Designing a minibinder against a DUF1854 domain-containing protein

The target is a DUF1854 domain-containing protein from Acidobacteriota, and the sequence used may be just one domain of it. Its binding site is built from strands and adjoining loops.

Target sequence: MKLSRKAKRYDDSVLPGEFQGFETFHQTDVELDGTLDGFLRREDNGVQLGEMVLERHAPKKLSFAKLKTKAEQLSEQVNYLRERLEIVDHDRRGMYIQLRSLPPYKDDTQIQFNEISIGKNKIVVKRIAFYRKDEVKQQVPLQLSELELKRLLFDIRQAIA

Starting binder, 63 residues: MSRDPRDIFYADSEEEVARGLREYLEDEGIDTEGLDLEELIRKLAELRPVTARVLYRLVIEER

A model of the two together, with the target as the first chain:
Amino acid sequence: MKLSRKAKRYDDSVLPGEFQGFETFHQTDVELDGTLDGFLRREDNGVQLGEMVLERHAPKKLSFAKLKTKAEQLSEQVNYLRERLEIVDHDRRGMYIQLRSLPPYKDDTQIQFNEISIGKNKIVVKRIAFYRKDEVKQQVPLQLSELELKRLLFDIRQAIA
Amino acid sequence: MSRDPRDIFYADSEEEVARGLREYLEDEGIDTEGLDLEELIRKLAELRPVTARVLYRLVIEER
């Protein structure tokens, strides 16, 4: 079945078990002719963001050099998270660049890092825990204040505009 | 299943870095026998130059 390009991406009933109790959100963006989708859980003192995807559907020419510039700007602009972001990979064939927290959060059993993938028409934000002993990766919530969430939404929108 | 080379940034020791690199490179069809750590990173650079540059900084320059 072909989905509308503005259709909701997530359904509460299909979220992974580690995100039980999270609520999906779906918003349209008229200027980008695009969508913002994700899932989160609100708390008394902030937000646990599970994942979000900003997708632009309006046509736009974008060279890899311009994509690199946008990724560099995004890594510099997003300076309010606990861990700073760096570019860690380029995929010229797929036209995407990946940012990760460096240095990451680290404790006795795990490291956690934010991961932002920026492509021609799509940005994905999520947080990963890596359990070094087992070498297992698991998606985990990104803890944000309401203000940090608003700033992050603004910054990723600017990067894809 | 290939190991994600970007996870090697987070290894606890040079031995773990080398092991992760050997695993990834051999899954990509590259013979790693006898290579030391810097040689392994150079081989990574043939496939993922940005990732290799970050890894070299973290493991060699900043040890």

On the target, one strand presents acidic Glu86 and Asp89 alongside Ile87, Val88 and His90. Leu102, Pro104, Ile111, Phe113 and Phe130 offer nonpolar surface, while Arg100, Lys106, Arg132 and Lys137 supply positive charge. The binder meets this site mainly with its first and fourth helices and nearby loops.

All structures and binding effects described here are computed, and none is measured. Each mutant is made from the baseline, meaning the best design so far. Edits are always to the binder, and any residue numbered above 63 belongs to the target.

1. With Arg6Asp, Asp12Pro and Val50Pro in place, predicted binding falls sharply. In the baseline, Arg6 forms a salt bridge with the target's Asp89 and a hydrogen bond with Gln98, Asp12 pairs with Lys106 and Arg132, and Val50 rests against Val88, Asp89 and His90. The mutant cannot be placed reliably on the target. Charge repulsion at Asp89 and a proline disturbing the fourth helix are both plausible causes. The starting design remains the baseline.

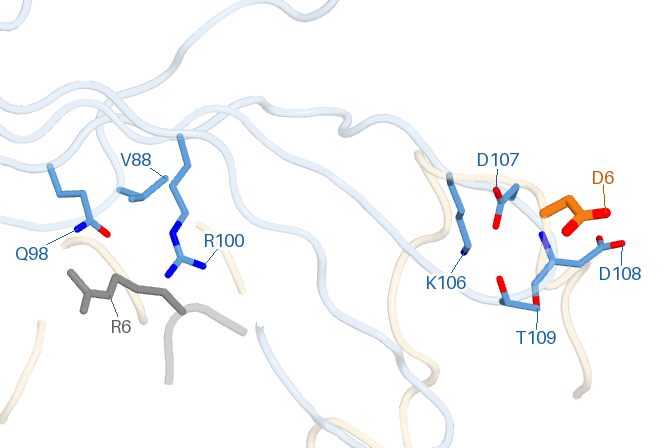
Arg6Asp laid onto the baseline pose near the target's Val88, Gln98 and Arg100, with the old side chain gray, the new one orange and target residues blue. In every panel, a dashed line is a polar contact in that particular model; the text goes by what most predictions agree on, which may be fewer bonds.

2. Here is the call for Asp12Ser: predicted binding is about flat. The loop aspartate gives up its salt bridges to Lys106 and Arg132, and serine only grazes Arg132. These bridges seem to add little, perhaps because water competes well for charges on loops. The edit is not kept.

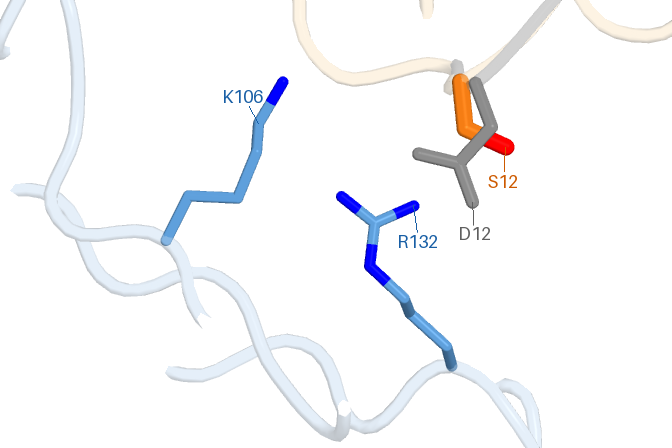
Asp12Ser with the target's Lys106 and Arg132.

3. Consider Arg6Asp, Val50Pro and Thr51Ile, which together are expected to worsen binding greatly. Thr51 normally hydrogen-bonds to Asp89 and the backbone of Val88, and isoleucine has no hydroxyl to offer them. No dependable bound arrangement emerges. The edits shared with the first mutant could account for the loss, so this says little about position 51. The baseline stands.

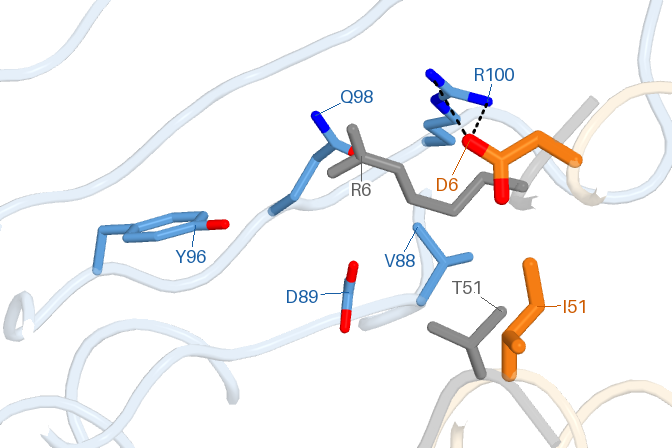
Arg6Asp and Thr51Ile with the target's Val88, Asp89, Tyr96, Gln98 and Arg100.

4. Asp7Phe is evaluated for its effect on binding, and the prediction is strongly unfavorable. Asp7, in the first helix, forms salt bridges with Arg100 and Lys137. With phenylalanine there, the binder's position becomes uncertain. This edit stands alone, so the loss belongs to position 7, probably because a bulky, uncharged ring cannot replace a carboxylate between basic side chains. Asp7 stays.

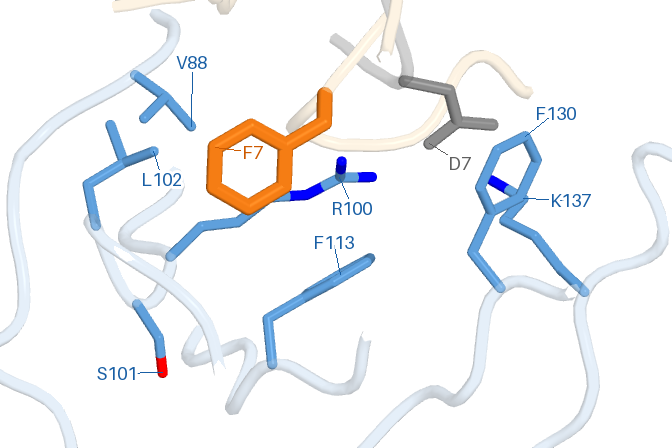
Asp7Phe laid onto the baseline pose, with target residues including Arg100, Phe113, Phe130 and Lys137.

5. With Ala11Tyr in place, modelled binding rises. Alanine makes no lasting contact from this loop, whereas tyrosine reaches the target's Phe130. The binder's Arg19 also gains a salt bridge to Glu135. Covering aromatic surface and adding a charge pair may both contribute. This mutant becomes the baseline.

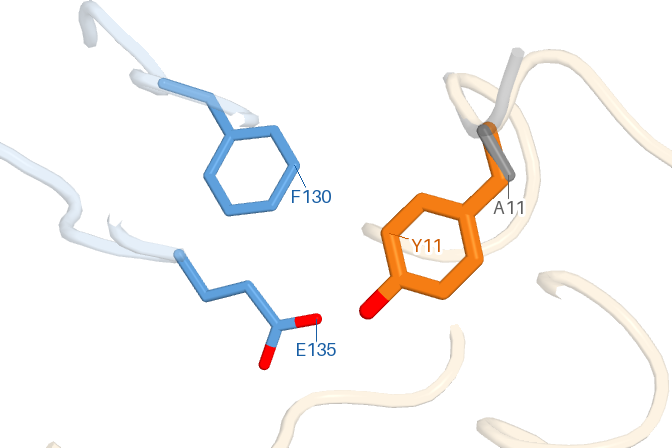
Ala11Tyr with the target's Phe130 and Glu135.

6. For Phe9Ile, Val54Ile and Ile60Phe, the computed call is that binding is up. Ile9 lies against Val88, as phenylalanine did. In the fourth helix, Val54 only brushed the target, while the larger isoleucine settles against Val88 and Leu102. Position 60 makes no persistent contact either way. Elsewhere, the binder's Tyr10 trades contact with Leu102 for Arg100, and its Thr51 loses the hydrogen bond to Asp89. Fuller nonpolar packing is a reasonable explanation, but no edit is isolated. All three are carried forward.

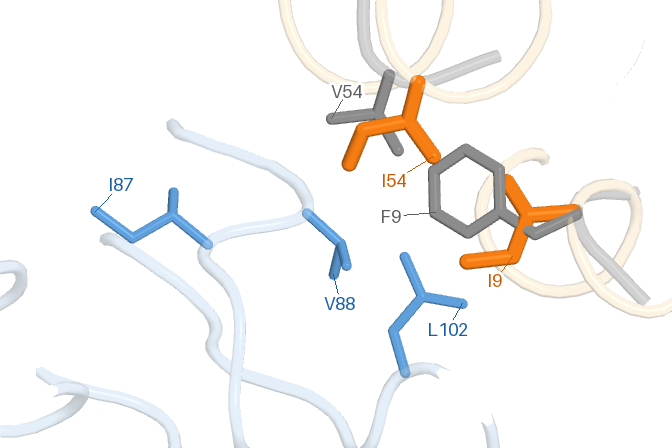
Val54Ile and Phe9Ile with the target's Ile87, Val88 and Leu102.

7. Consider Arg6Asp, Val50Gly and Thr51Asp, which are predicted to weaken binding severely. In the baseline, Arg6 pairs with Asp89 and hydrogen-bonds to Tyr96 and Gln98, Val50 covers the strand from Ile87 to His90, and Thr51 bonds to the Val88 backbone. The mutant has no trustworthy placement. New acids near Asp89 would likely be repelled, and glycine has no side chain to cover the strand. None is kept.

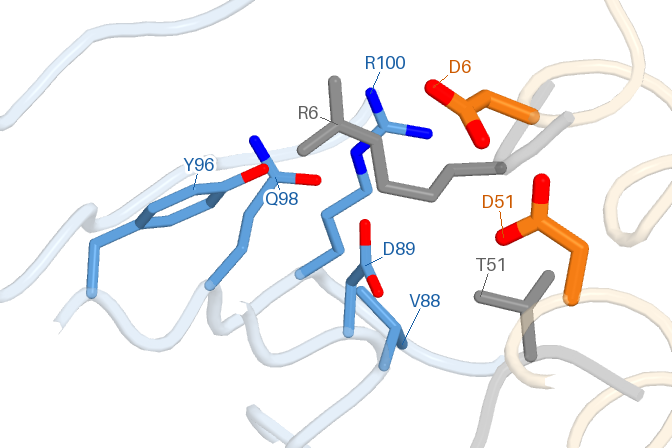
Arg6Asp and Thr51Asp with the target's Val88, Asp89, Tyr96, Gln98 and Arg100.

8. Pro5Val, Glu33Ser and Glu62Asp are evaluated together, and the predicted effect on binding is favorable. Position 5 is in the first helix and the others are in loops. None holds a contact with the target before or after, so the contacts do not explain the gain. All three join the baseline.

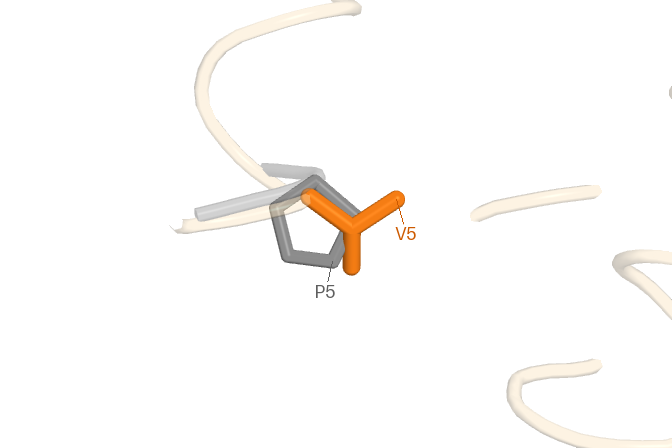
Pro5Val, with no target residue near enough to draw.

9. With Arg6Pro, Val50Ile and Thr51Ser in place, computed binding falls steeply. Pro6 touches Val88, Asp89 and Arg100 but lacks arginine's salt bridge and hydrogen bonds, and the binder's Asp4 now lies near the like-charged Asp89. Ile50 retains most of valine's contacts, while Ser51 bonds to both Asp89 and the Val88 backbone. Losing Arg6 therefore looks like the main cost, though it is not tested alone. The baseline is unchanged.

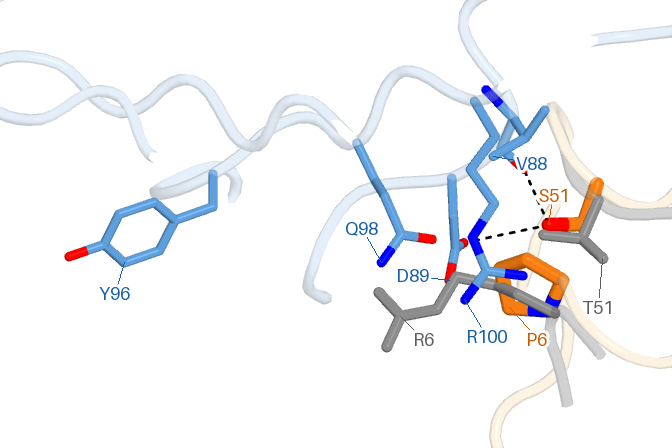
Arg6Pro and Thr51Ser with the target's Val88, Asp89, Tyr96, Gln98 and Arg100.

10. Here is the call for Asp12Glu: modelled binding is essentially flat. The longer acid keeps the salt bridges to Lys106 and Arg132 and still leans on Arg132. Together with the serine result, this suggests that position 12 tolerates modest polar changes. Asp12 stays.

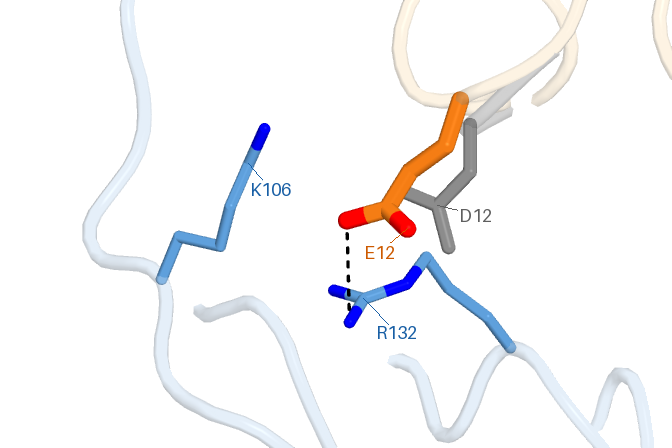
Asp12Glu with the target's Lys106 and Arg132.

11. Consider Arg6Asp, Asp12Phe and Val50Pro, which are expected to make binding much worse. They replace Arg6's charge beside Asp89, Asp12's charge beside Lys106 and Arg132, and the valine covering the target strand. No reliable complex is found. Arg6Asp and Val50Pro have now fared badly with each accompanying edit, which points toward that pair without separating its members. The mutant is set aside.

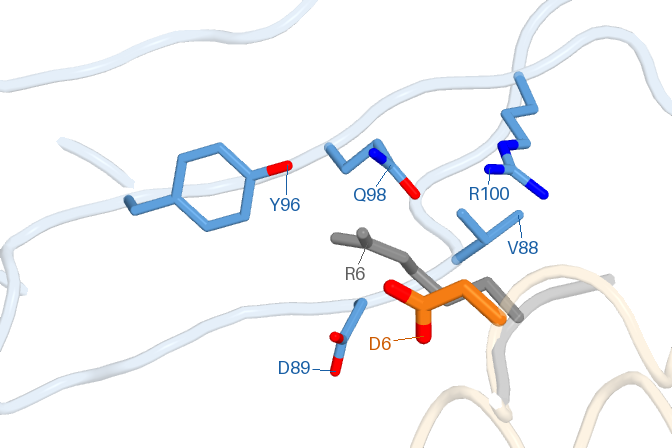
Arg6Asp with the target's Val88, Asp89, Tyr96, Gln98 and Arg100.

12. Asp4Gln, Asp7Tyr and Tyr11Arg are assessed together, and the binding prediction is strongly unfavorable. Asp4 and Asp7 both pair with Arg100 and Lys137 in the baseline, where Tyr11 contacts Phe130 and hydrogen-bonds to Glu135. The mutant's contacts are too uncertain to describe. Removing acids and adding an arginine probably leaves the binder poorly matched to this basic patch. The edits are dropped.

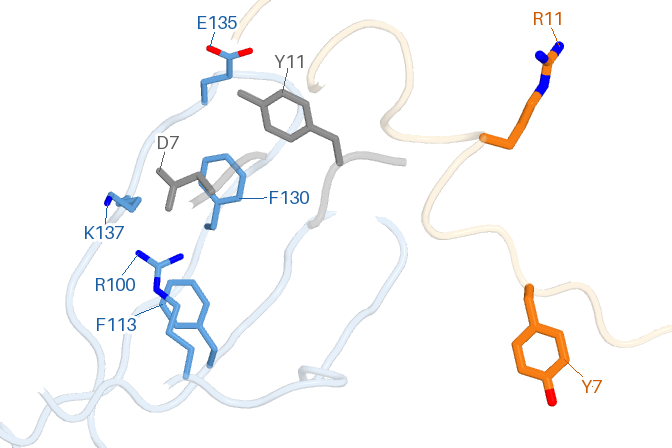
Asp7Tyr and Tyr11Arg laid onto the baseline pose, with the target's Arg100, Phe113, Phe130, Glu135 and Lys137.

13. With Asp12Trp, Thr51Tyr and Ile54Gln in place, predicted binding drops a long way. Trp12 exchanges salt bridges for broad contact with Lys106, Gln110, Ile111, Phe130 and Arg132, plus a hydrogen bond to the Asp107 backbone. Tyr51 lies against Val88 and Asp89 without threonine's hydrogen bond, and Gln54 swaps packing at Val88 for bonds to Glu86 and the Ile87 backbone. The binder's Ile9 also shifts from Val88 to Leu102, and its Val50 loses Ile87. The new contacts apparently cannot repay a disturbed fit around Val88, and the baseline holds.

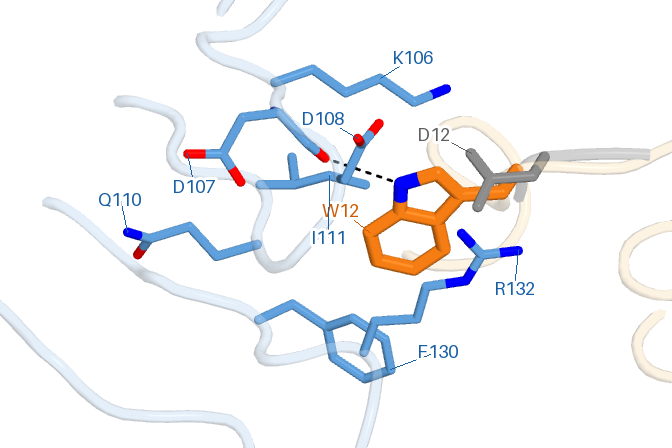
Asp12Trp with target residues including Lys106, Asp107, Ile111, Phe130 and Arg132.

14. For Asp7Gln, Asp12Leu and Arg48Leu, the computed call is that binding is far down. Each edit neutralizes a salt-bridging residue: Asp7 pairs with Arg100 and Lys137, Asp12 with Lys106 and Arg132, and the loop residue Arg48 with Asp89. The mutant finds no convincing position on the target. Given the Asp7Phe result, the lost charge at position 7 is a likely contributor. Nothing is carried forward.

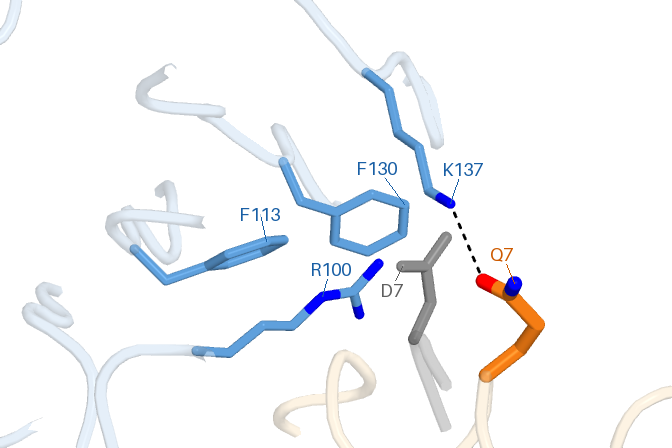
Asp7Gln with the target's Arg100, Phe113, Phe130 and Lys137.

15. Consider Asp12Pro, Ala18Glu and Val50Pro, which are predicted to worsen binding greatly. The binder sits differently: position 12 leaves Lys106 and Arg132 for the target's Pro16, and position 50 leaves its strand for the target's His26. Binder position 18, in the second helix, has no stable contact in either design. Proline restricts the backbone and lacks an amide hydrogen, so it may distort the surface that fitted the original site. The baseline is retained.

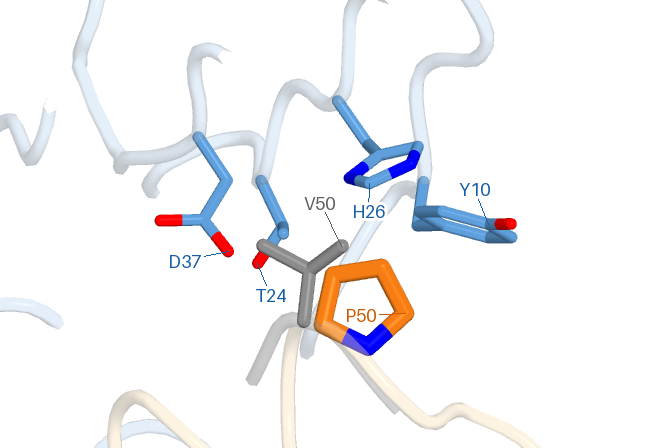
Val50Pro, with the old binder laid onto the mutant's pose beside the target's Tyr10, Thr24, His26 and Asp37.

16. Asp7Met, Ile9Met and Arg48Trp are evaluated for their effect on binding, and the prediction is unfavorable. Met7 gives up the salt bridges to Arg100 and Lys137 but nestles against Ile111, Phe113 and Phe130. Met9 still meets Val88, and Trp48 touches Asp89 without pairing with its charge. The binder's Arg6 also loses some interactions, including its bond to Tyr96. Flexible methionine may recover enough packing to make this loss milder than in other position 7 mutants, though the accompanying edits cloud that comparison. None is adopted.

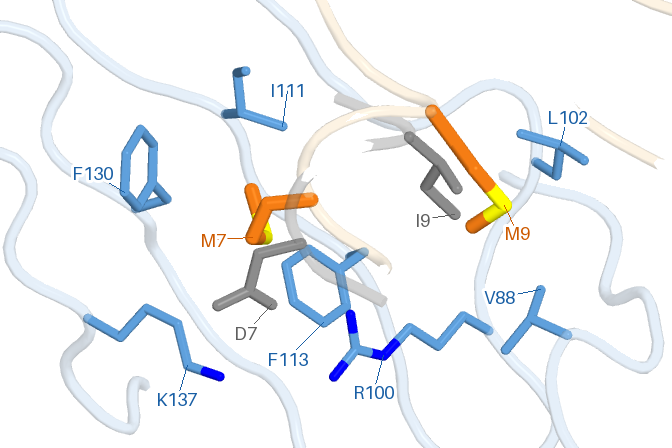
Asp7Met and Ile9Met with target residues including Val88, Arg100, Ile111, Phe113, Phe130 and Lys137.

17. With Tyr11Met, Thr51Val and Ile54Val in place, modelled binding stays roughly level. Met11 loses tyrosine's contacts with Phe130 and Glu135, the binder's Arg19 loses its salt bridge, and Val54 only skims the target. Val51 lacks a hydroxyl, but its backbone bonds to that of Val88 and it rests against Asp89, while the binder's Tyr10 regains Leu102. Gains may offset losses, although the contacts do not settle this. The baseline stays as it is.

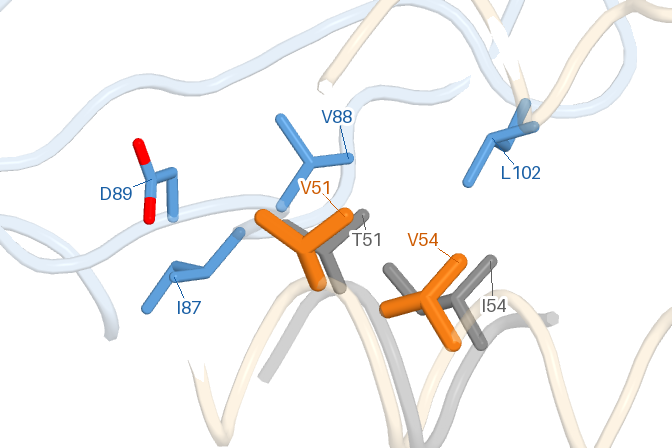
Thr51Val and Ile54Val with the target's Ile87, Val88, Asp89 and Leu102.

18. Here is the call for Asp7Leu, Tyr10Leu and Glu15His: predicted binding is sharply down. In the baseline, Tyr10 extends from the first helix to Arg100, Pro104, Ile111 and Phe113 and hydrogen-bonds to the Ser101 backbone. Neither leucine keeps a lasting contact, so those interactions vanish along with Asp7's salt bridges. Position 15, in the second helix, does not engage the target before or after. Both leucines probably cost something, but their shares are unknown. The edits are not kept.

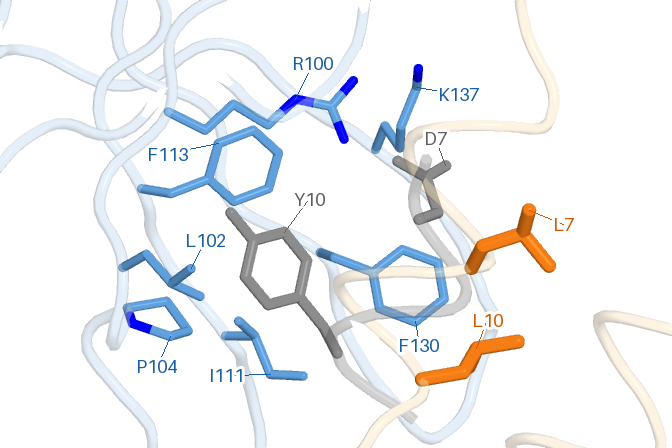
Tyr10Leu and Asp7Leu with target residues including Arg100, Pro104, Ile111, Phe113 and Lys137.

The best design overall is mutant 8, which carries Pro5Val, Phe9Ile, Ala11Tyr, Glu33Ser, Val54Ile, Ile60Phe and Glu62Asp. It is predicted to bind far better than the starting design, and its interface is modelled with confidence.

Final sequence: MSRDVRDIIYYDSEEEVARGLREYLEDEGIDTSGLDLEELIRKLAELRPVTARILYRLVFEDR

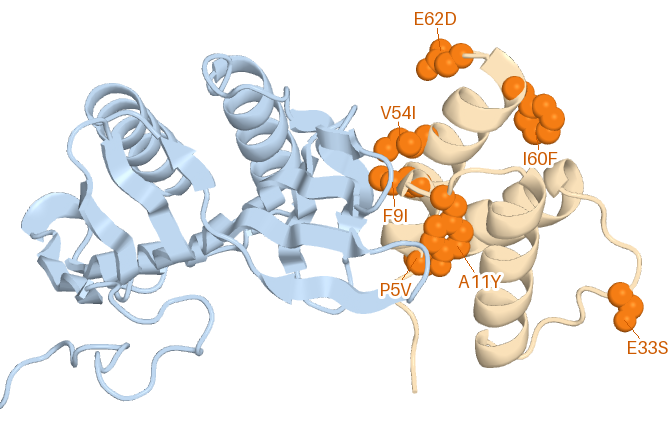
The whole final complex, with the target pale blue, the binder pale orange and side chains that differ from the start as orange spheres.

Against this target, the predictions favor matching charges locally. The clearest case is aspartate at binder position 7, facing Arg100 and Lys137 alongside Asp4. Arginine at position 6, reaching Asp89, Tyr96 and Gln98, also appears important, though the evidence comes from combined edits. The binder's Arg48 and Arg57 complement the acidic strand at Asp89 and Glu86, but their individual worth is untested. Position 12 is more forgiving, accepting serine or glutamate.

The predictions also favor compact nonpolar side chains around the target's Val88, supplied by Ile9, Val50 and Ile54, with a small residue at position 51 that hydrogen-bonds to the strand's backbone. Tyrosine suits position 10, where it combines packing with a hydrogen bond. At position 11, tyrosine improves on alanine, although one combination does about as well without it. The changes to avoid, on these predictions, are removing the charge at position 7, placing acids near Asp89, putting proline at position 6 or proline or glycine at position 50, and trading the close fit around Val88 for bulkier or more polar contacts.